Nanobody changes against a bacterial cupredoxin

The binder covered a surface made mostly of loops on a bacterial copper-binding protein of the cupredoxin family. Proline and aliphatic side chains formed a nonpolar patch there, with aspartates along one edge and a loop bearing lysine and arginine farther off. The binder was a 114-residue nanobody, numbered sequentially along its chain rather than by an antibody scheme.

Target sequence: MPRTRRALAALALFAALAWLTPAAQAGDTAITIDNFSFTPARVTVPAGTHVVWTNRDDIPHTVTSDDKPRTLKSSPLDTGDQYSMTFDKPGTYAYFCSLHPHMQGTVVVQ

Starting nanobody: QVQLVETGGGLVQPGGSLRLSCTASGFTSSHKFMTWYRQAPGKQRELVAVISIRTDKTNYTDSVRGRFTISRDNTKNMVYLQMNSLKPEDTAVYYCNVSGNDSWGQGTQVTVSS

A model of the two together, with the target as the first chain:
Amino acid sequence: MPRTRRALAALALFAALAWLTPAAQAGDTAITIDNFSFTPARVTVPAGTHVVWTNRDDIPHTVTSDDKPRTLKSSPLDTGDQYSMTFDKPGTYAYFCSLHPHMQGTVVVQ
Amino acid sequence: QVQLVETGGGLVQPGGSLRLSCTASGFTSSHKFMTWYRQAPGKQRELVAVISIRTDKTNYTDSVRGRFTISRDNTKNMVYLQMNSLKPEDTAVYYCNVSGNDSWGQGTQVTVSS
């Protein structure tokens, strides 16, 4: 049996694998709540992005917007708790901690 | 299902005091906080105070800090809001809740007016 037929089959399998790039997942955008701060304080994401806040501070915080109706309205988050939102609509979404209104952040959706 | 009953609201003059009570039942250990919210006319409901069920640590929104005190009964099913030095800006329907619960009681009206 000619070795060239095995090489062509191997090349075809390798070419098929070369075209199977992993889809870039729309990865979660992480925002950390720590030391009375949102980090990053401003994030720019494409529409459809799933944004996740994690409280790593030792006191409770919230993620609260002041729009009507509120786009962001978490319950109090204890240490390790998370809040998330998928942003489908382009815009600028300002938010704050309702327990510490000087703690402010922004999600810009394009 | 969580059930919430708020009482203790009323009409009071500026500088006065009220004590709100809440019976909260049907919650589980997955609910970490008992809370008070308020909704003023034409405004959205806003968080006022929170108490940890496990540690009894408290926190408050800045507008009430030093004037309001959240507490709960050792029996775990009651939460209170002691409101001192009341201002007209405190006029609202007050609601209790537990963290993570999306249903609400009827609330109790607080009116601060001369």

Nothing was measured in the lab: every structure and every effect was computed. At the start, the binder's Phe33, Thr35, Leu47, Val50 and Asn59 covered the patch around the target's Pro60, Pro76 and Leu99, while its Lys32 paired with the target's Asp81. A script chose the changes, all in the binder. Each mutant was built on the baseline, the best design up to that point, and replaced it only if predicted to bind better.

Asn101Asp, in CDR3, rendered the binder less sticky toward the target in the prediction. Asn101 had made no lasting contact, yet the aspartate mutant could not be placed with confidence. The added negative charge may have disturbed the loop, but the contacts offered no explanation.

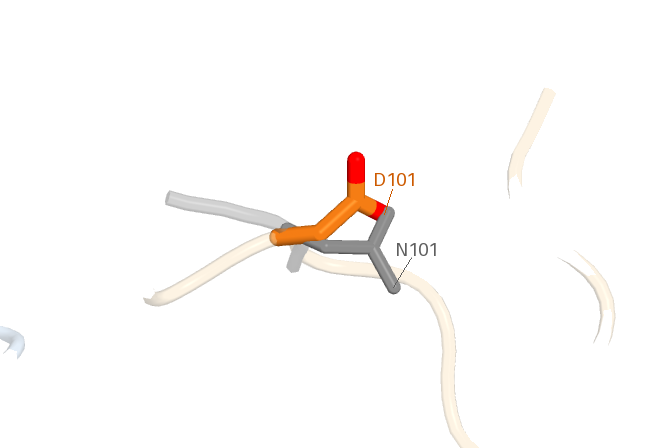
Asn101Asp laid onto the baseline's pose, with the old side chain gray, the new one orange and no target residue (blue in the close-ups) near enough to draw. In every panel, a dashed line is a polar contact in that particular model; only those that persist from model to model count as bonds in the text.

For Phe33Leu/Lys57Tyr, binding was expected to be far stronger than the baseline's. In CDR1, Leu33 kept the phenylalanine's contacts with the target's Pro60, Pro76 and Asp78, giving up Leu77. In CDR2, Lys57 had only grazed the target's Asp58, whereas Tyr57 lay against its Ile59 and Pro60. The binder's Arg45, Thr61 and Gly100 lost hydrogen bonds. A better nonpolar fit may have outweighed those losses, though the credit could not be divided. This mutant became the baseline.

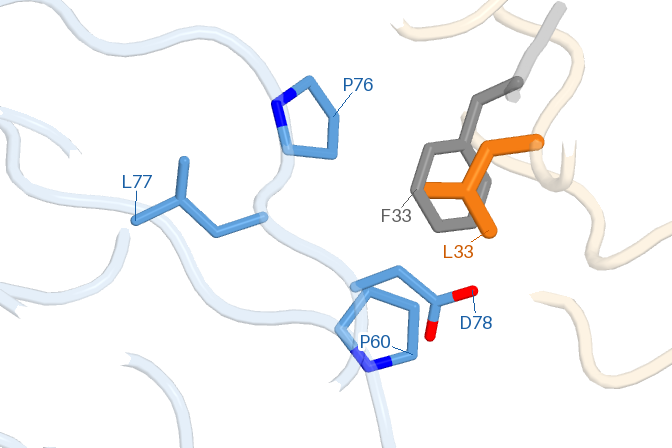
Phe33Leu beside the target's Pro60, Pro76, Leu77 and Asp78.

Thr35Ala/Tyr57Phe was evaluated next and was predicted to bind much more weakly than the baseline. Thr35, in CDR1, had rested on the target's Pro76, which the shorter alanine hardly reached. Phe57 retained the tyrosine's packing on the target's Ile59 and Pro60. Thinner cover over Pro76 was a plausible cause, although the missing tyrosine hydroxyl could also have mattered.

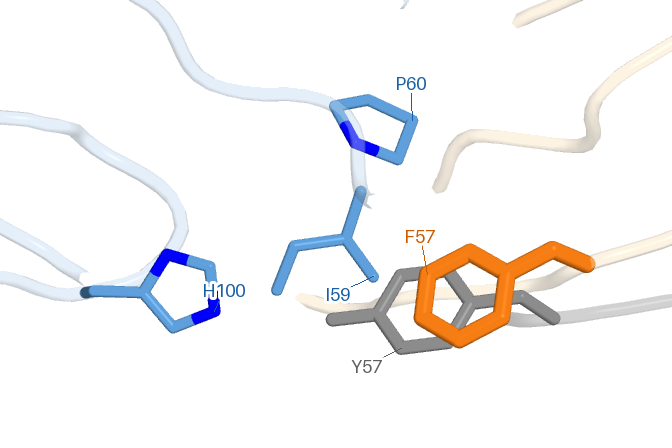
Tyr57Phe beside the target's Ile59, Pro60 and His100.

Introducing Val50Phe/Tyr57Trp gave far looser predicted binding. Val50, in CDR2, had sat against the target's Pro76 and Leu99, and Tyr57 against its Ile59 and Pro60. With both enlarged, no reliable pose emerged, perhaps because the bigger rings crowded surfaces that already met.

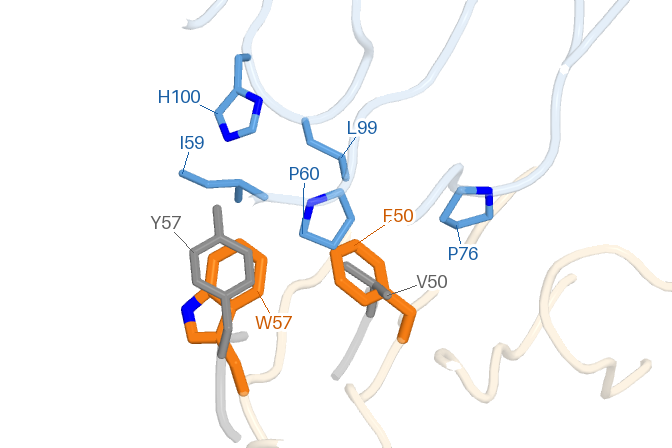
Tyr57Trp and Val50Phe with the target's Ile59, Pro60, Pro76, Leu99 and His100.

Leu33His/Tyr57Phe left the modelled binder much less sticky, and its placement became uncertain. Histidine put a polar ring where leucine had met the target's two prolines, which may have suited them poorly. Phe57 had also been present in the earlier loss with Ala35, so it could not be cleared.

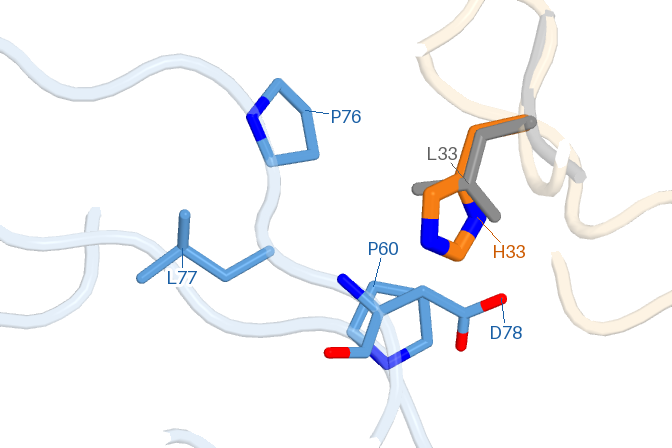
Leu33His laid onto the baseline's pose, near the target's Pro60, Pro76, Leu77 and Asp78.

With Thr35Tyr/Tyr57Asp, expected binding fell far below the baseline's, and no dependable pose was found. Tyrosine may have been too large for the threonine's place on the target's Pro76. Asp57, meanwhile, exchanged a ring that had covered the target's Ile59 and Pro60 for a negative charge, possibly unwelcome near the target's Asp58.

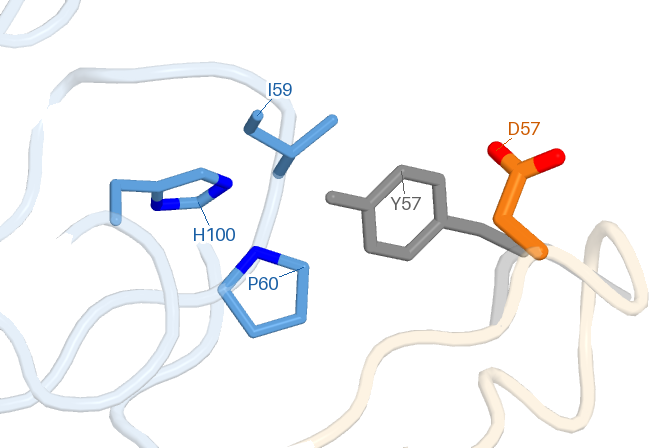
Tyr57Asp laid onto the baseline's pose, near the target's Ile59, Pro60 and His100.

Evaluated alone, Tyr57Gln was predicted to bind more strongly than the baseline. The tyrosine's packing gave way to a light touch on the target's Asp58, Ile59 and Pro60, and the binder's Asn59 lost its hydrogen bond to the target's His100. The contacts did not explain the gain, but an aromatic ring was evidently dispensable here. The new baseline carried Leu33 and Gln57.

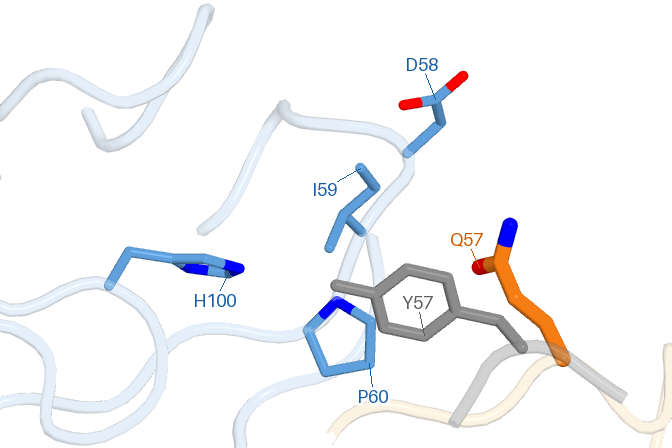
Tyr57Gln beside the target's Asp58, Ile59, Pro60 and His100.

When Asn59Ser/Gly100Ser was introduced, computed binding loosened. Ser59, in CDR2, still met the target's Leu99, while Ser100, in CDR3, lost the glycine's faint contact with the target's Ser75. The binder seemed to shift: its Arg45, Glu46 and Val50 gained contacts with the target's Lys73, Arg70 and Pro60, respectively. However, its Thr35 left the target's Pro76, and its Gln44 left Asp67 and Lys68, apparently an unfavorable trade.

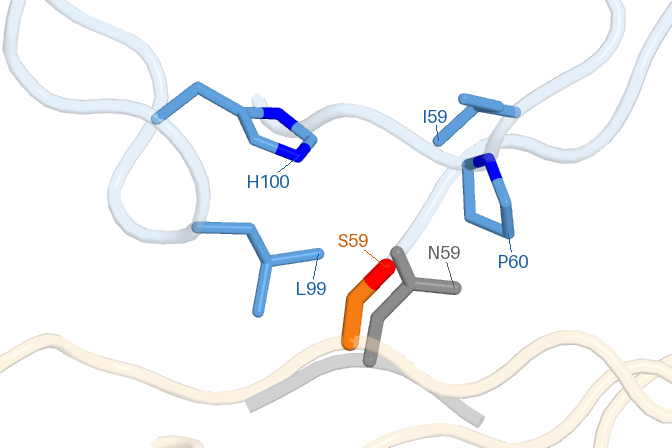
Asn59Ser beside the target's Ile59, Pro60, Leu99 and His100.

Leu33Phe/Asn59Phe made the binder about as sticky as the baseline in the prediction. Phe33 touched the same target residues as leucine, while Phe59 reached beyond the target's Leu99 to its Ile59 and Pro60. The binder's Lys32 and Asp62 gained packing, but Lys32 lost a hydrogen bond to the target's Thr79 backbone, and the binder's Leu47 came off Pro76. Gains and losses may have cancelled, and the baseline stayed.

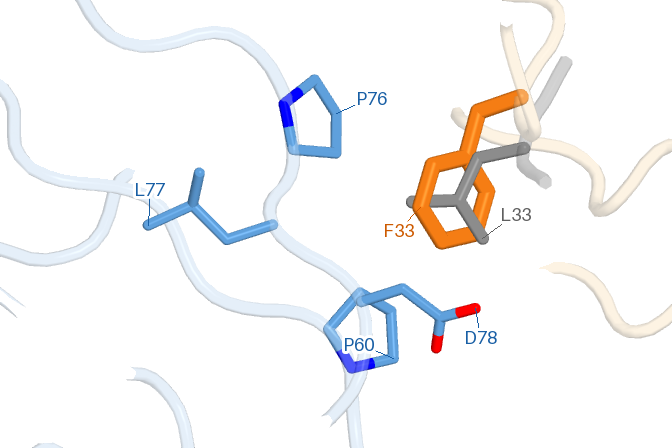
Leu33Phe beside the target's Pro60, Pro76, Leu77 and Asp78.

For Leu33Glu/Val50Gly, the expectation was far weaker binding, with no trustworthy pose. Both original side chains had covered the target's Pro76. Glycine removed one altogether, and glutamate put a negative charge where leucine had touched the target's Asp78. Either lost packing or repulsion could have been responsible.

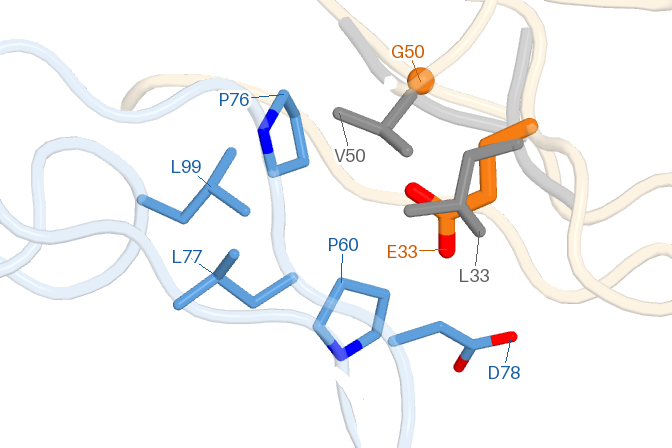
Leu33Glu and Val50Gly laid onto the baseline's pose, near the target's Pro60, Pro76, Leu77, Asp78 and Leu99.

On evaluation, Arg54Tyr/Gln57Lys bound much more weakly in the model. Arg54, in CDR2, had formed a salt bridge with the target's Asp78, whereas tyrosine found no steady partner. Lys57 only brushed the target's Asp58. The binder's Lys32 also lost its bond to the target's Thr79, and new contacts from the binder's Val50, Asn59 and Arg65 did not compensate. The broken salt bridge was a likely contributor.

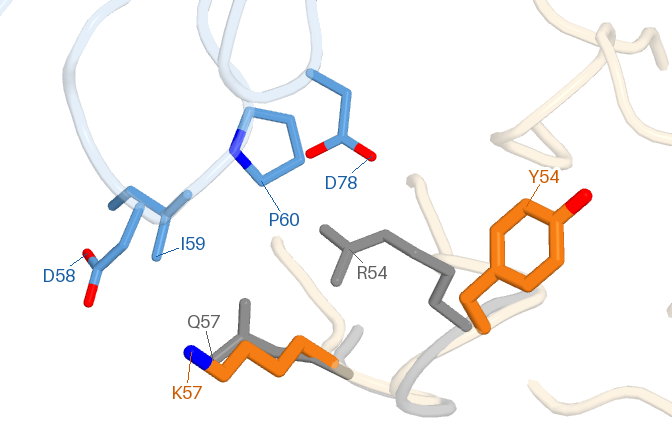
Gln57Lys and Arg54Tyr with the target's Asp58, Ile59, Pro60 and Asp78.

Bringing in Leu33Val/Arg54Asn loosened predicted binding greatly and left the pose unresolved. Valine was shorter than the leucine that had spanned the target's Pro60, Pro76 and Asp78, and asparagine lacked the charge and reach of arginine. Together they may have weakened the hold around Asp78 from both positions.

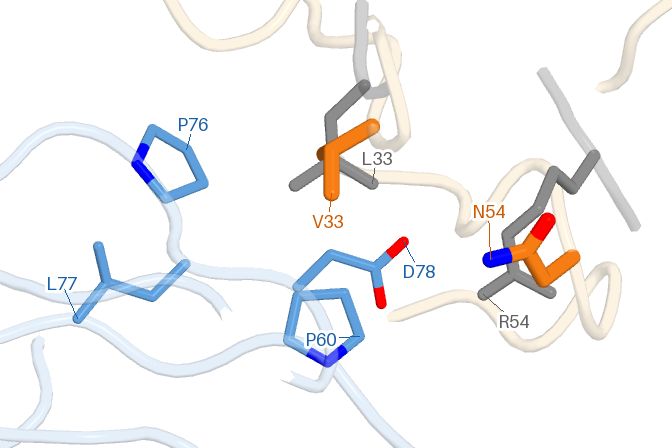
Leu33Val and Arg54Asn with the target's Pro60, Pro76, Leu77 and Asp78.

Thr35Val/Arg54Glu rendered the computed binder far less sticky. Valine, close to threonine in shape, still rested on the target's Pro76. Glu54 reversed the charge that had paired with the target's Asp78 and made no lasting contact. This again suggested that the salt bridge mattered, although Arg54 had not been changed alone.

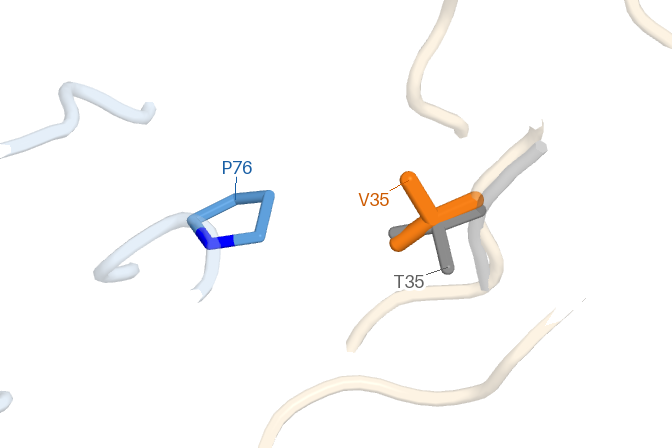
Thr35Val beside the target's Pro76.

Binding of Leu33Arg/Ser99Thr was expected to be much weaker than the baseline's, and the mutant had no convincing pose. Although the target's Asp78 was close, arginine placed a long, charged side chain at a position facing prolines. Threonine added a branch in CDR3, where Ser99 had just skimmed the target's Ser75 and Pro76. Either might have spoiled the fit.

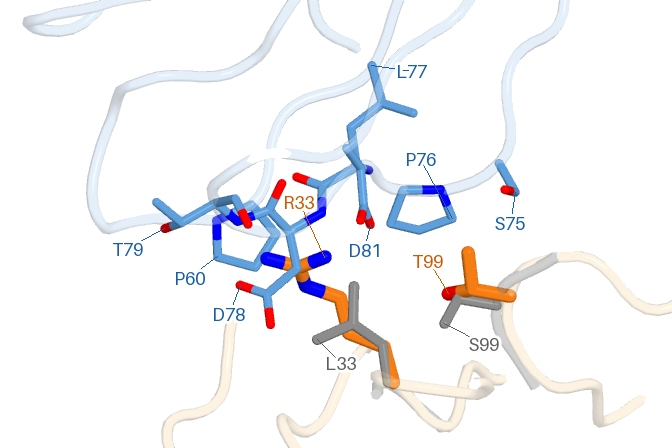
Leu33Arg and Ser99Thr laid onto the baseline's pose, near the target's Pro60, Ser75, Pro76, Asp78 and Asp81.

Leu33Phe, evaluated by itself, was predicted to bind far more weakly than the baseline. The ring still met the target's Pro60, Pro76 and Asp78. The binder's Lys32 gained packing on the target's Asp81 but lost its bond to Thr79, and the binder's Leu47 left Pro76, as though the ring had nudged its neighbors aside. This isolated the advantage of leucine in this background. It also implied that Phe59 had offset the cost of Phe33 in the earlier double mutant.

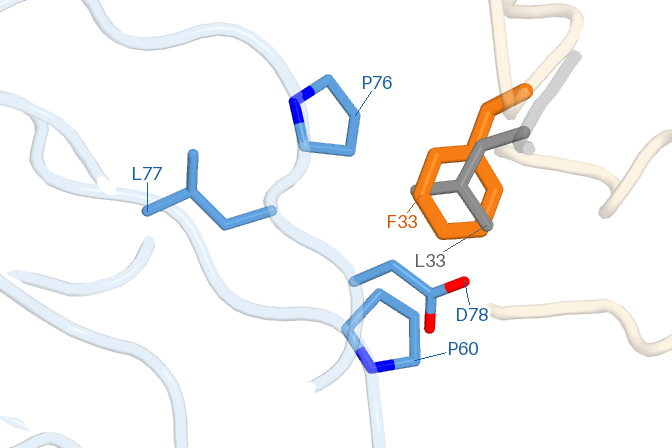
Leu33Phe beside the target's Pro60, Pro76, Leu77 and Asp78.

Introducing Ser99Ile produced much looser modelled binding, with no settled pose. Serine had made only glancing contact with the target's Ser75 and Pro76. Isoleucine, branched like the threonine tried earlier, may have lacked room or altered the shape of CDR3.

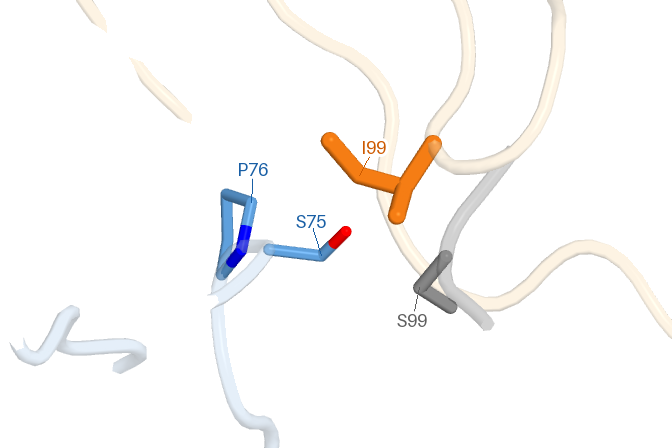
Ser99Ile beside the target's Ser75 and Pro76.

Lys32Arg/Gly100Asp made the binder much less sticky in the prediction. Arg32, in CDR1, preserved the lysine's contacts with the target's Asp78, Thr79 and Asp81 and added a salt bridge to Asp78. The binder's Arg65 also gained a hydrogen bond to the target's Leu99 backbone. Asp100 lost the glycine's slight touch on the target's Ser75. These contacts did not account for so large a drop; lost flexibility or added charge in CDR3 might have.

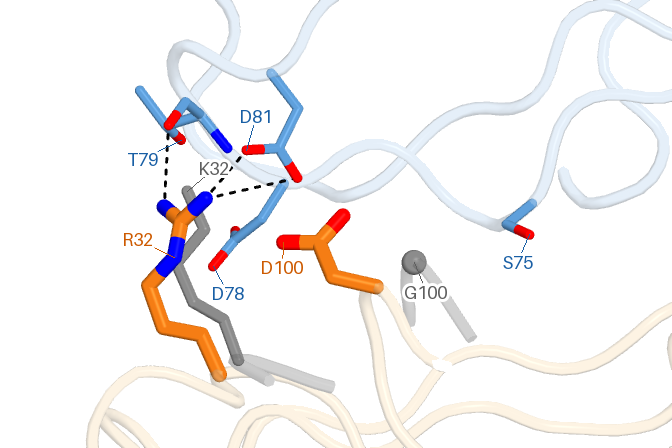
Lys32Arg and Gly100Asp with the target's Ser75, Asp78, Thr79 and Asp81.

For Leu33Tyr/Gly100Phe, expected binding was far below the baseline's, and no pose could be trusted. Tyrosine returned a ring to the site over the target's prolines where phenylalanine had been costly. Phe100 added bulk where glycine had lain near the target's Ser75. Crowding at either site was plausible.

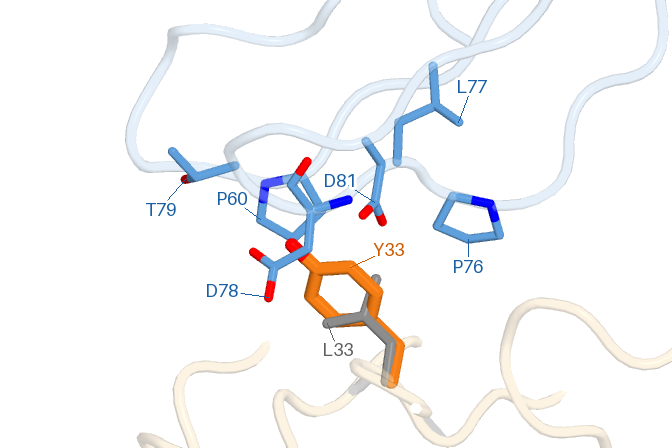
Leu33Tyr laid onto the baseline's pose, near the target's Pro60, Pro76, Leu77, Asp78, Thr79 and Asp81.

Once evaluated, Thr35Arg/Asn59Ala was predicted to bind much more weakly, without a confident placement. Arginine brought length and charge to the threonine's seat on the target's Pro76, while alanine shortened the side chain that had met the target's Leu99. Both could have degraded the fit over the nonpolar patch.

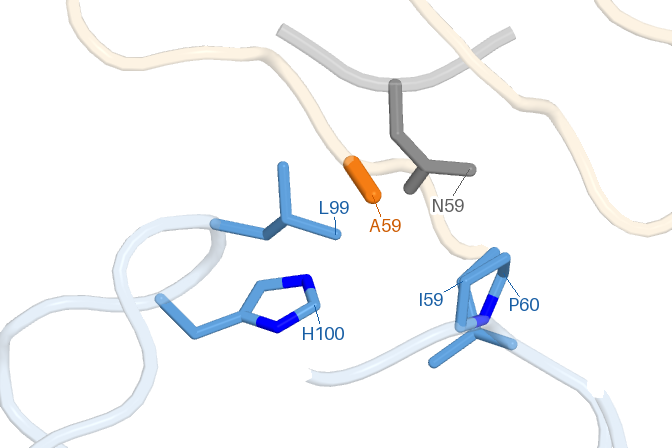
Asn59Ala beside the target's Ile59, Pro60, Leu99 and His100.

The best design overall was Phe33Leu/Lys57Gln relative to the start. It had a confidently modelled interface and was predicted to bind far more strongly than the starting nanobody.

Final nanobody: QVQLVETGGGLVQPGGSLRLSCTASGFTSSHKLMTWYRQAPGKQRELVAVISIRTDQTNYTDSVRGRFTISRDNTKNMVYLQMNSLKPEDTAVYYCNVSGNDSWGQGTQVTVSS

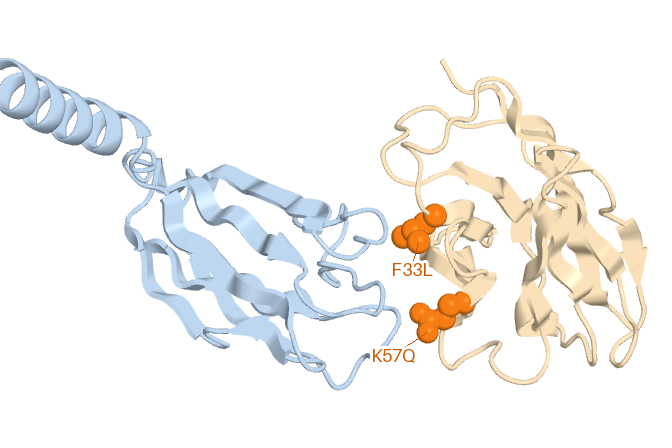
The whole final complex, with the target pale blue, the binder pale orange and the side chains that differ from the start as orange spheres.

The predictions favored modest, mostly nonpolar side chains over the target's Pro60, Pro76 and Leu99, supplied by the binder's Leu33, Thr35, Leu47 and Val50, with Asn59 alongside. Leucine was clearly preferred to phenylalanine at binder position 33. At position 57, neutral glutamine outperformed tyrosine despite touching less. Phenylalanine at 59 helped in the presence of Phe33 but was untested with Leu33.

Around that patch, the favored design presented positive charge to the target's acidic edge, with Lys32 at Asp81 and Arg54 at Asp78. Its framework Gln44 hydrogen-bonded to the backbone of the target's Asp67 and Arg70. The predictions argued against removing the charge at binder position 54, putting rings or charges at 33 and 35, greatly resizing Val50, or adding bulk or negative charge at 99 to 101 in CDR3. Most of those warnings came from paired changes, so the firmest single-position preferences were for Leu33, Gln57, Ser99 and Asn101 over the alternatives tested alone.